Side-chain edits in a minibinder against a HigA family antidote protein

The starting design was a 75-residue minibinder that set its first two helices, and the loop between them, against an addiction module antidote protein of the HigA family from Cyanobacteriota. All structures and effects of edits described here were predicted by computer, not measured.

Target sequence: MEDTLPRNPHVGEILQYEFLEELDISVNSLADCLRLPYLSMQQIIQCKAPMTADVDLRLCRYFGLSDGYFLRLHYAYELMEAKRNLGDILRQIVPITALH

Starting binder sequence: MSQERKVRVLGRALLADGRIDEKYYESIKKAIENAEKLSEEEKERLLKVFLRYLESGSSEAAKKEVEKALDDILG

Predicted structure:
């Protein structure tokens, strides 16, 4: 199925489908390994709580990734959503280099 | 749990991040070494491209070599 709109996956979606599902890891097992409450982990997976530095560091330690990996994904999501929502508003802002 | 899946997941995460460090390299090296379904030749190719990526400071040329090796070997 082709999608004509670029996907902008939230970090919770990426964690769930590109990591947990691909590695056959349950949210409960992940929470236990990370030493986090199950509900806290579930809220992040469900995109109901933000990715924090604390959670990022635990995830990166667990998966063997560089510090900040999930934070960078979260900020990329936020940036793209903001660009889509602002649209013409951004074009109405005159860069300082174009001002007299 | 499939070690080949770990290699694919970690390798793709590395490509999406656009960076690699020694910690990242050691993680994927361990996964590659434990991937019993890969031939020794396939393991050697993967280890070589990830090491080059680390040593180049994440150069674009080395990144493309990782991409190709992952696609060829793991799809």
């Amino acid at each position: 199925m082709e999608d004509t709109l670029p996907r902008n996956p939230h970090v919770g979606e990426i964690l769930q489908y590109e990591f947990l599902e691909e590695l056959d890891i349950s949210v409960n097992s992940l929470a236990d390994c990370l030493r986090l409450p199950y509900l806290s982990m579930q809220q992040i997976i469900q995109c109901k709580a933000p990715m924090t530095a604390d959670v990022d560091l635990r995830l990166c330690r667990y998966f063997g990734l560089s510090d900040g990996y999930f934070l960078r994904l979260h900020y990329a999501y936020e940036l793209m959503e903001a660009k889509r929502n602002l649209g013409d508003i951004l074009r109405q802002i005159v860069p300082i280099t174009a001002l007299h | 749990m499939s070690q080949e899946r770990k290699v694919r997941v970690l390798g793709r995460a590395l490509l999406a991040d656009g960076r690699i460090d020694e910690k990242y390299y050691e993680s994927i090296k361990k996964a590659i070494e434990n991937a019993e379904k890969l031939s020794e030749e396939e393991k050697e190719r993967l280890l070589k491209v990830f090491l080059r990526y680390l040593e180049s400071g994440s150069s674009e040329a080395a990144k493309k070599e990782v991409e190709k090796a992952l696609d060829d070997i793991l799809g």

On the binder's first helix, Val9, Leu10 and Ala13 covered a largely hydrophobic target surface that included Phe19, Leu23, Leu65 and Tyr69. To either side, binder Arg8 and Asp17 formed salt bridges with target Glu22 and Arg72, respectively. The second helix lay along the target loop running from Gly64 to Asp67. Each variant was made from the best design so far, called the incumbent, and compared with it.

The first edit, Y24E, replaced a tyrosine on the binder's second helix that rested against target Leu65 and Ser66. It was computed to be strongly favorable, and the variant became the incumbent. Glu24 kept both contacts and added a hydrogen bond to the backbone of Ser66. Loops often leave backbone NH groups exposed, and a carboxylate is a good acceptor for them, which may explain the gain.

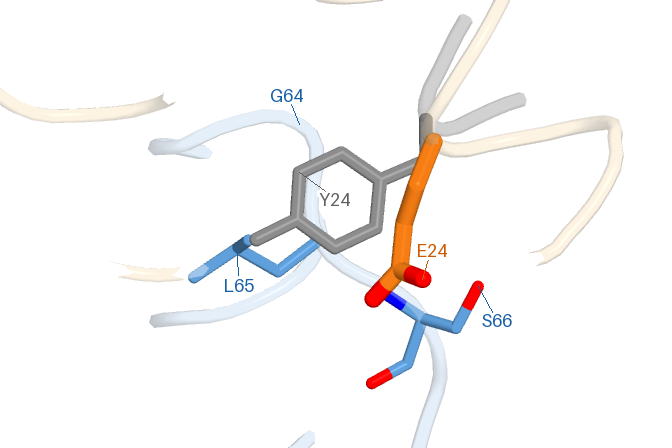
Y24E is shown near target Gly64, Leu65 and Ser66, with the old side chain in gray, the new one in orange and target residues in blue. Dashes in these pictures mark polar contacts in a single prediction; a bond that most other predictions lack is treated as absent in the text.

Binder Arg5, on the first helix, only grazed target Glu22, Leu23 and Asp24. Exchanging it for lysine, R5K, was computed to be about neutral, so the incumbent stayed. Lys5 formed a salt bridge with Asp24, but an ion pair at the edge of an interface competes with water, and it probably added little to the positive charge already there.

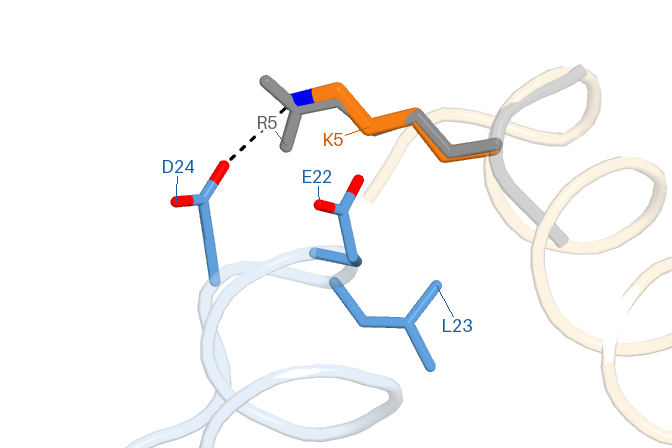
R5K is shown beside target Glu22, Leu23 and Asp24.

L10P put proline into the binder's first helix, where Leu10 had leaned on target Leu65. The computed effect was strongly unfavorable, and leucine was retained. The variant could not be placed reliably on the target. Proline lacks the backbone NH needed for helical hydrogen bonding, so it likely disturbed the helix as well as removing the leucine's contact.

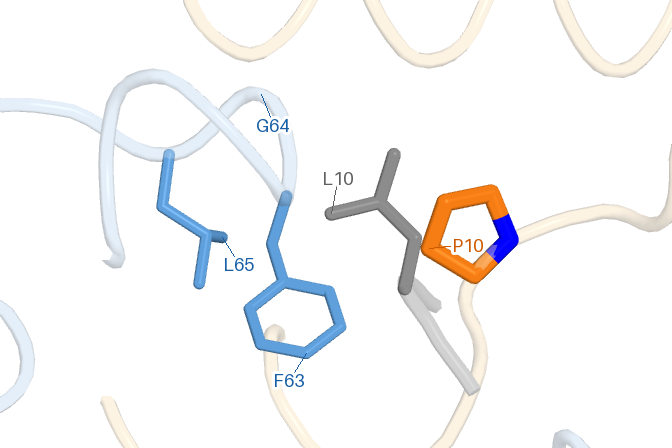
L10P is overlaid on the incumbent's pose, near target Phe63, Gly64 and Leu65.

D17E lengthened binder Asp17, which touched target Tyr69 and paired with target Arg72 from the end of the first helix. This was computed to make essentially no difference and was not carried forward. Glu17 made the same contacts, suggesting that either acidic side chain could reach the flexible arginine.

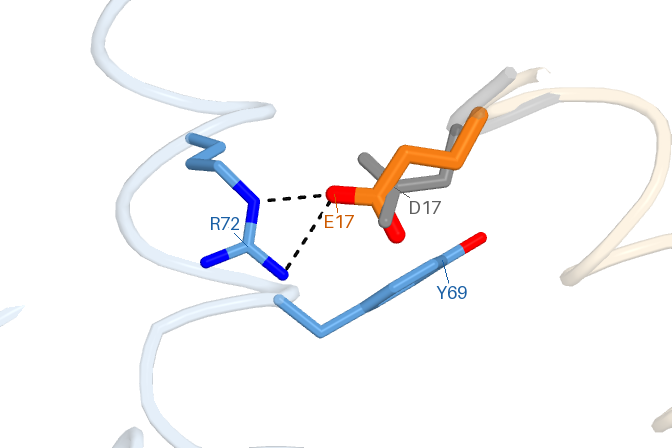
D17E appears with target Tyr69 and Arg72.

In the loop between the binder's first two helices, Arg19 lay against target Arg72, bringing like charges close together. R19E reversed the charge on the binder's side. The edit was computed to be unfavorable and was dropped. Although a salt bridge might have been expected, Glu19 held no consistent contact with the target. The arginine's packing was apparently worth more than any repulsion cost.

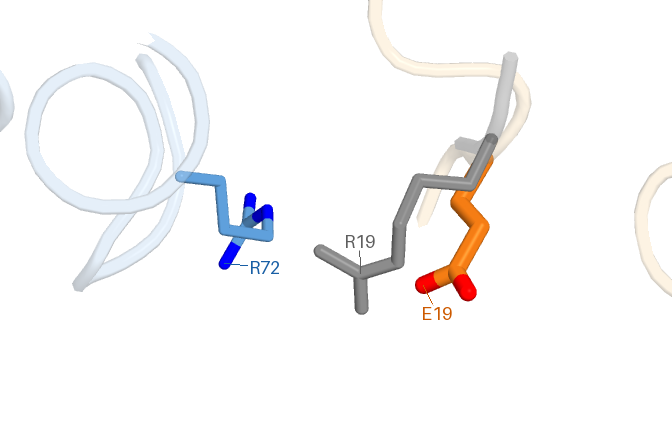
R19E is drawn with target Arg72.

V9H changed a valine on the binder's first helix that nestled among target Phe19, Glu22 and Leu23. This variant was computed to be highly unfavorable, leaving the incumbent in place. No dependable bound arrangement emerged. Histidine is larger and more polar than valine, and it plausibly fitted poorly against the phenylalanine and leucine.

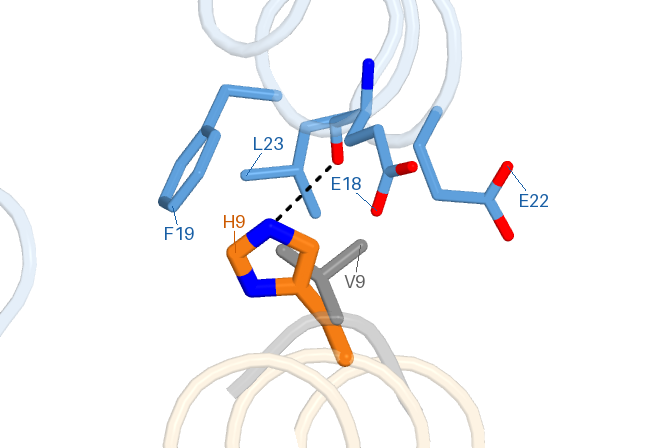
V9H is shown among target Glu18, Phe19, Glu22 and Leu23.

With L10Y, tyrosine took the place of binder Leu10, the neighbor of target Leu65. The computed result was very unfavorable, and the edit was set aside. The binder's position on the target became uncertain, so there were no new contacts to interpret. A rigid ring tipped with a hydroxyl may have been too long for the space that leucine filled.

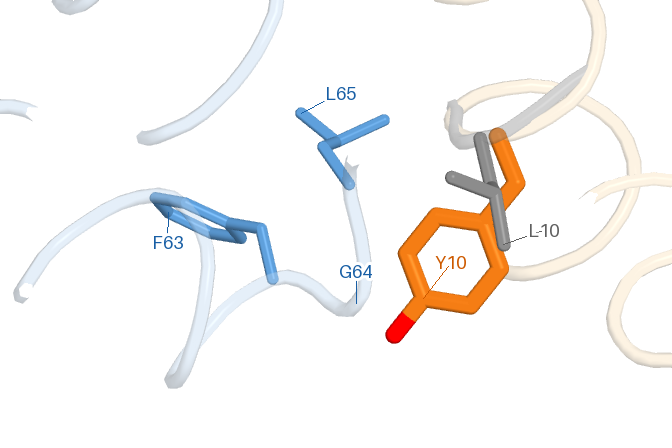
L10Y appears near target Phe63, Gly64 and Leu65.

R19V put a short, uncharged side chain in the binder loop where Arg19 met target Arg72. It was computed to be unfavorable, so arginine remained. Like glutamate, valine found no lasting contact with the target. Since neither reversing nor removing the charge helped, the arginine's reach seemed to be the useful property.

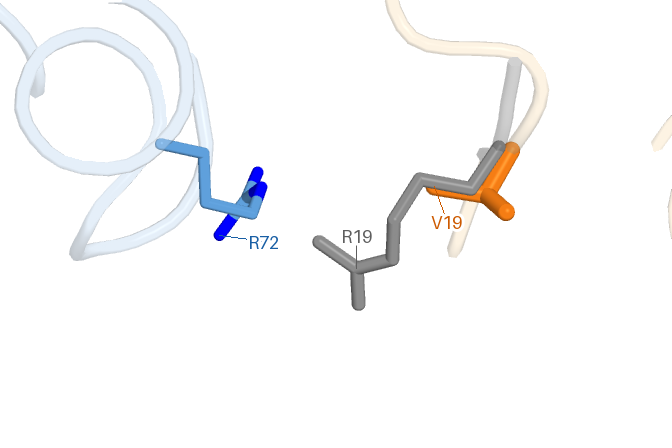
R19V is shown alongside target Arg72.

L10Q swapped binder Leu10, in contact with target Leu65, for a polar residue of similar size. The swap was computed to be strongly unfavorable and was not kept. Gln10 donated a hydrogen bond to the backbone of target Gly64, while binder Ser27 lost both its own hydrogen bond to that glycine and its packing there. The new bond thus seemed to displace an existing one, at the further cost of a hydrophobic contact.

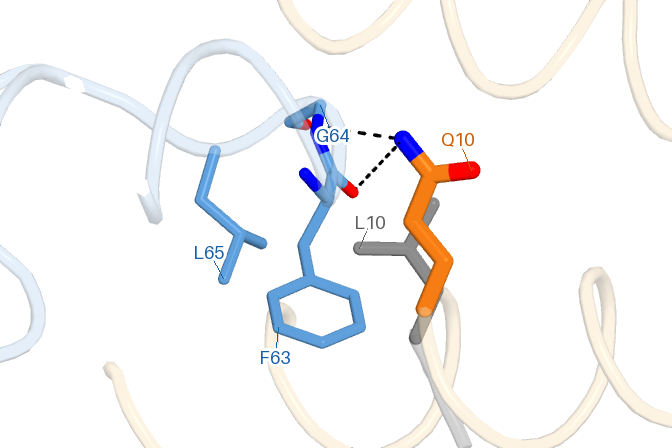
L10Q is drawn beside target Phe63, Gly64 and Leu65.

R5E reversed the charge of binder Arg5, which brushed target Glu22, Leu23 and Asp24. Its computed effect was unfavorable, and the incumbent stood. Glu5 made only glancing contact with Glu22 and Leu23. Repulsion from this acidic stretch of the target was the likely cause, consistent with lysine having been tolerated at the same position.

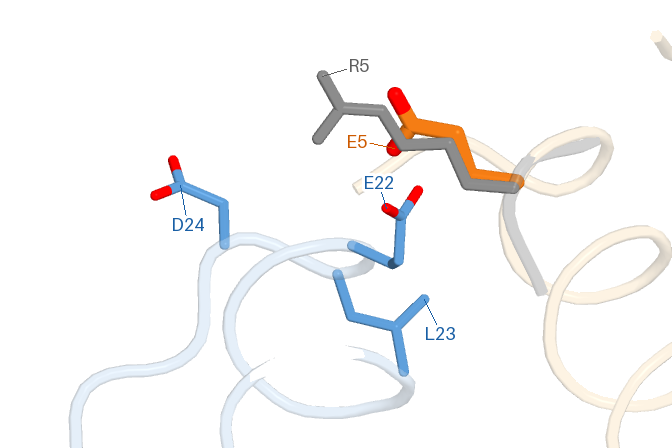
R5E appears with target Glu22, Leu23 and Asp24.

In L10F, the binder leucine resting on target Leu65 became phenylalanine, which is also hydrophobic but aromatic. The variant was computed to be unfavorable by a wide margin and was discarded. Phe10 merely skimmed target Phe63, the Leu65 contact was gone, and binder Ser27 again lost its hold on target Gly64. Hydrophobicity alone appeared insufficient here, and leucine's shape probably allowed both helices to settle against the target loop.

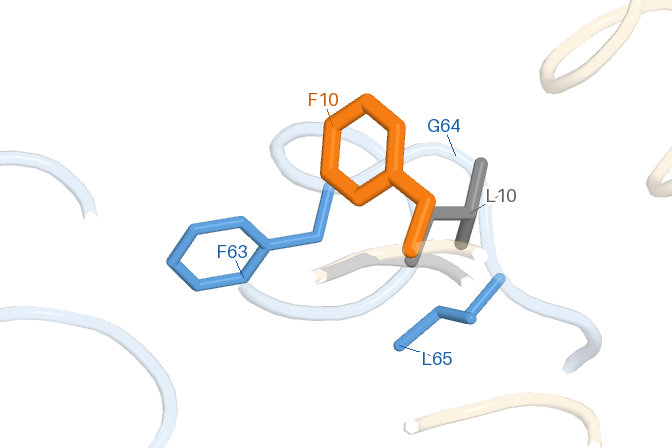
L10F is shown near target Phe63, Gly64 and Leu65.

V9R introduced a long, positive side chain where binder Val9 met target Phe19, Leu23 and the acidic Glu22. This was computed to be highly unfavorable, and valine stayed. The prediction gave no trustworthy placement of the binder. As with histidine, extra bulk and polarity in a mostly hydrophobic site were the probable trouble, outweighing any attraction to Glu22.

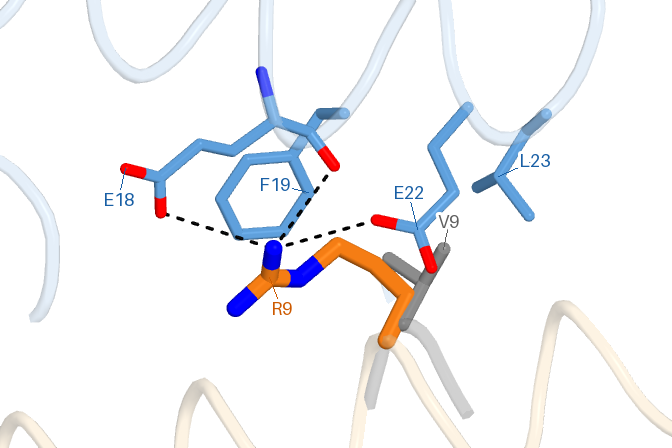
V9R is drawn among target Glu18, Phe19, Glu22 and Leu23.

Lys6, on the binder's first helix, made only light contact with target Leu23, and K6L replaced it with leucine. The edit was computed to be favorable and joined Y24E in a new incumbent. Leu6 sat properly against Leu23. Leucine suits both a helix and a nonpolar neighbor, and it likely extended the hydrophobic patch around binder Val9.

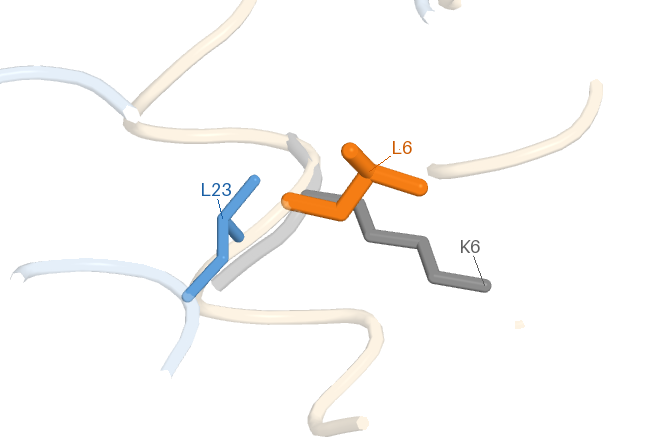
K6L appears beside target Leu23.

Binder Ala13, on the first helix, lay against target Phe19 and Tyr69, and in the incumbent its backbone was hydrogen bonded to that tyrosine. A13W gave it the largest of the side chains. The computed outcome was strongly unfavorable, and alanine was kept. Trp13 reached target Phe19, Leu23, Phe63 and Leu65, retained the bond to Tyr69 and added one to the backbone of target Glu18. However, binder Leu6 came away from Leu23, and binder Val9 from Phe19. The ring seemed to gain its contacts by levering the helix out of position.

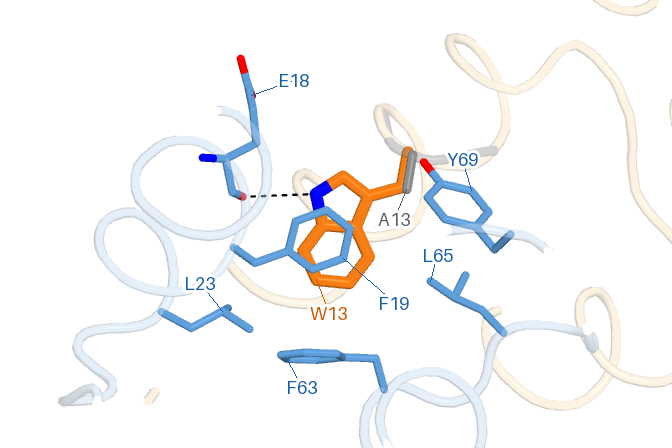
A13W is shown with target Glu18, Phe19, Leu23, Phe63, Leu65 and Tyr69.

A13Y placed a somewhat smaller aromatic residue at the same binder position, where alanine faced target Phe19 and Tyr69. It too was computed to be very unfavorable, and the incumbent was unchanged. The variant had no well-defined position on the target. Together with the tryptophan result, this suggested that the helix passed too close to the target here to admit a ring.

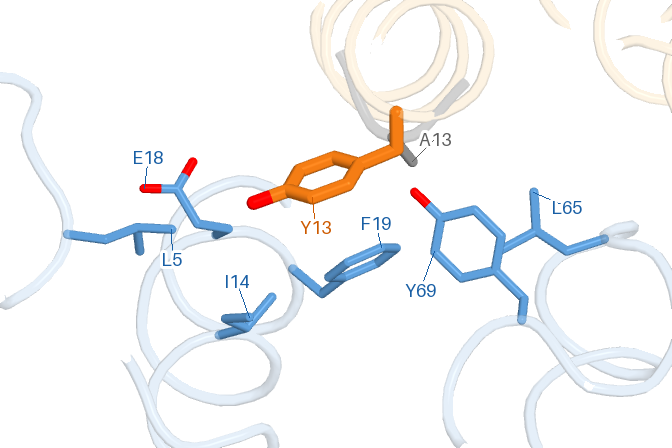
A13Y is drawn near target Ile14, Glu18, Phe19, Leu65 and Tyr69.

Near the end of the binder's first helix, Ala16 scarcely reached target Tyr69. Its replacement by arginine, A16R, was computed to be favorable, and this variant became the incumbent with Y24E and K6L still in place. Arg16 lay against target Ile14 and Leu73 and formed a salt bridge with target Glu18. Arginine's nonpolar stem and charged tip probably suited this mixed surface, which alanine was too short to use.

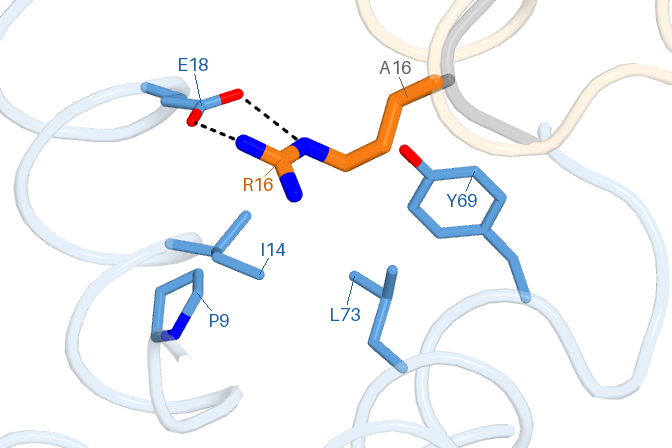
A16R appears among target Pro9, Ile14, Glu18, Tyr69 and Leu73.

R16I then replaced that binder arginine, with its contacts to target Ile14, Glu18 and Leu73, by a branched hydrophobic residue. The computed effect was roughly neutral, so the incumbent kept Arg16. Ile16 touched Glu18 and Leu73, while binder Arg12 took up a salt bridge with Glu18. The two residues appeared to share the packing and charge pairing that Arg16 had provided alone.

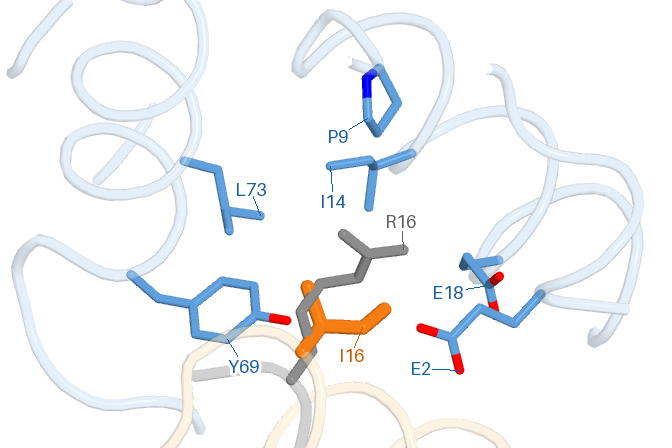
R16I is shown with target Pro9, Ile14, Glu18, Tyr69 and Leu73.

The best design overall carried Y24E, K6L and A16R. It was computed to be far more favorable than the start, and its interface was predicted with confidence.

Final binder sequence: MSQERLVRVLGRALLRDGRIDEKEYESIKKAIENAEKLSEEEKERLLKVFLRYLESGSSEAAKKEVEKALDDILG

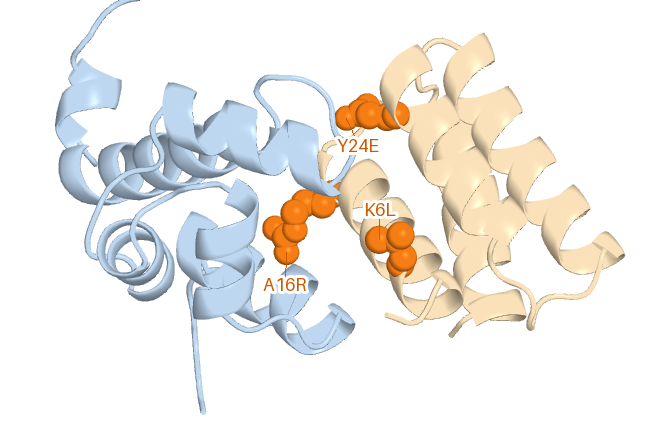
The whole final complex is shown with the target in pale blue, the binder in pale orange and the side chains changed by K6L, A16R and Y24E as orange spheres.

Against this target, the predictions favored a closely fitted hydrophobic center on the binder's first helix: Val9 against target Phe19 and Leu23, Leu10 against target Phe63 and Leu65, and a small Ala13 against target Phe19 and Tyr69. Every replacement tried at these positions was computed to be strongly unfavorable. The things to avoid were large polar residues at position 9, proline, glutamine or aromatic rings at position 10, and bulky rings at position 13, even when they brought new contacts.

Around that center, the predictions favored leucine at binder position 6 to meet target Leu23, and arginine or isoleucine at position 16 to reach target Glu18 and Leu73. On the second helix they favored glutamate at position 24, bonded to the backbone of target Ser66, with binder Ser27 left in contact with target Gly64. Near target Arg72, either acidic residue served at binder position 17, while position 19 did better with a long arginine than with glutamate or valine. At binder position 5, beside target Glu22 and Asp24, they favored arginine or lysine over a negative charge.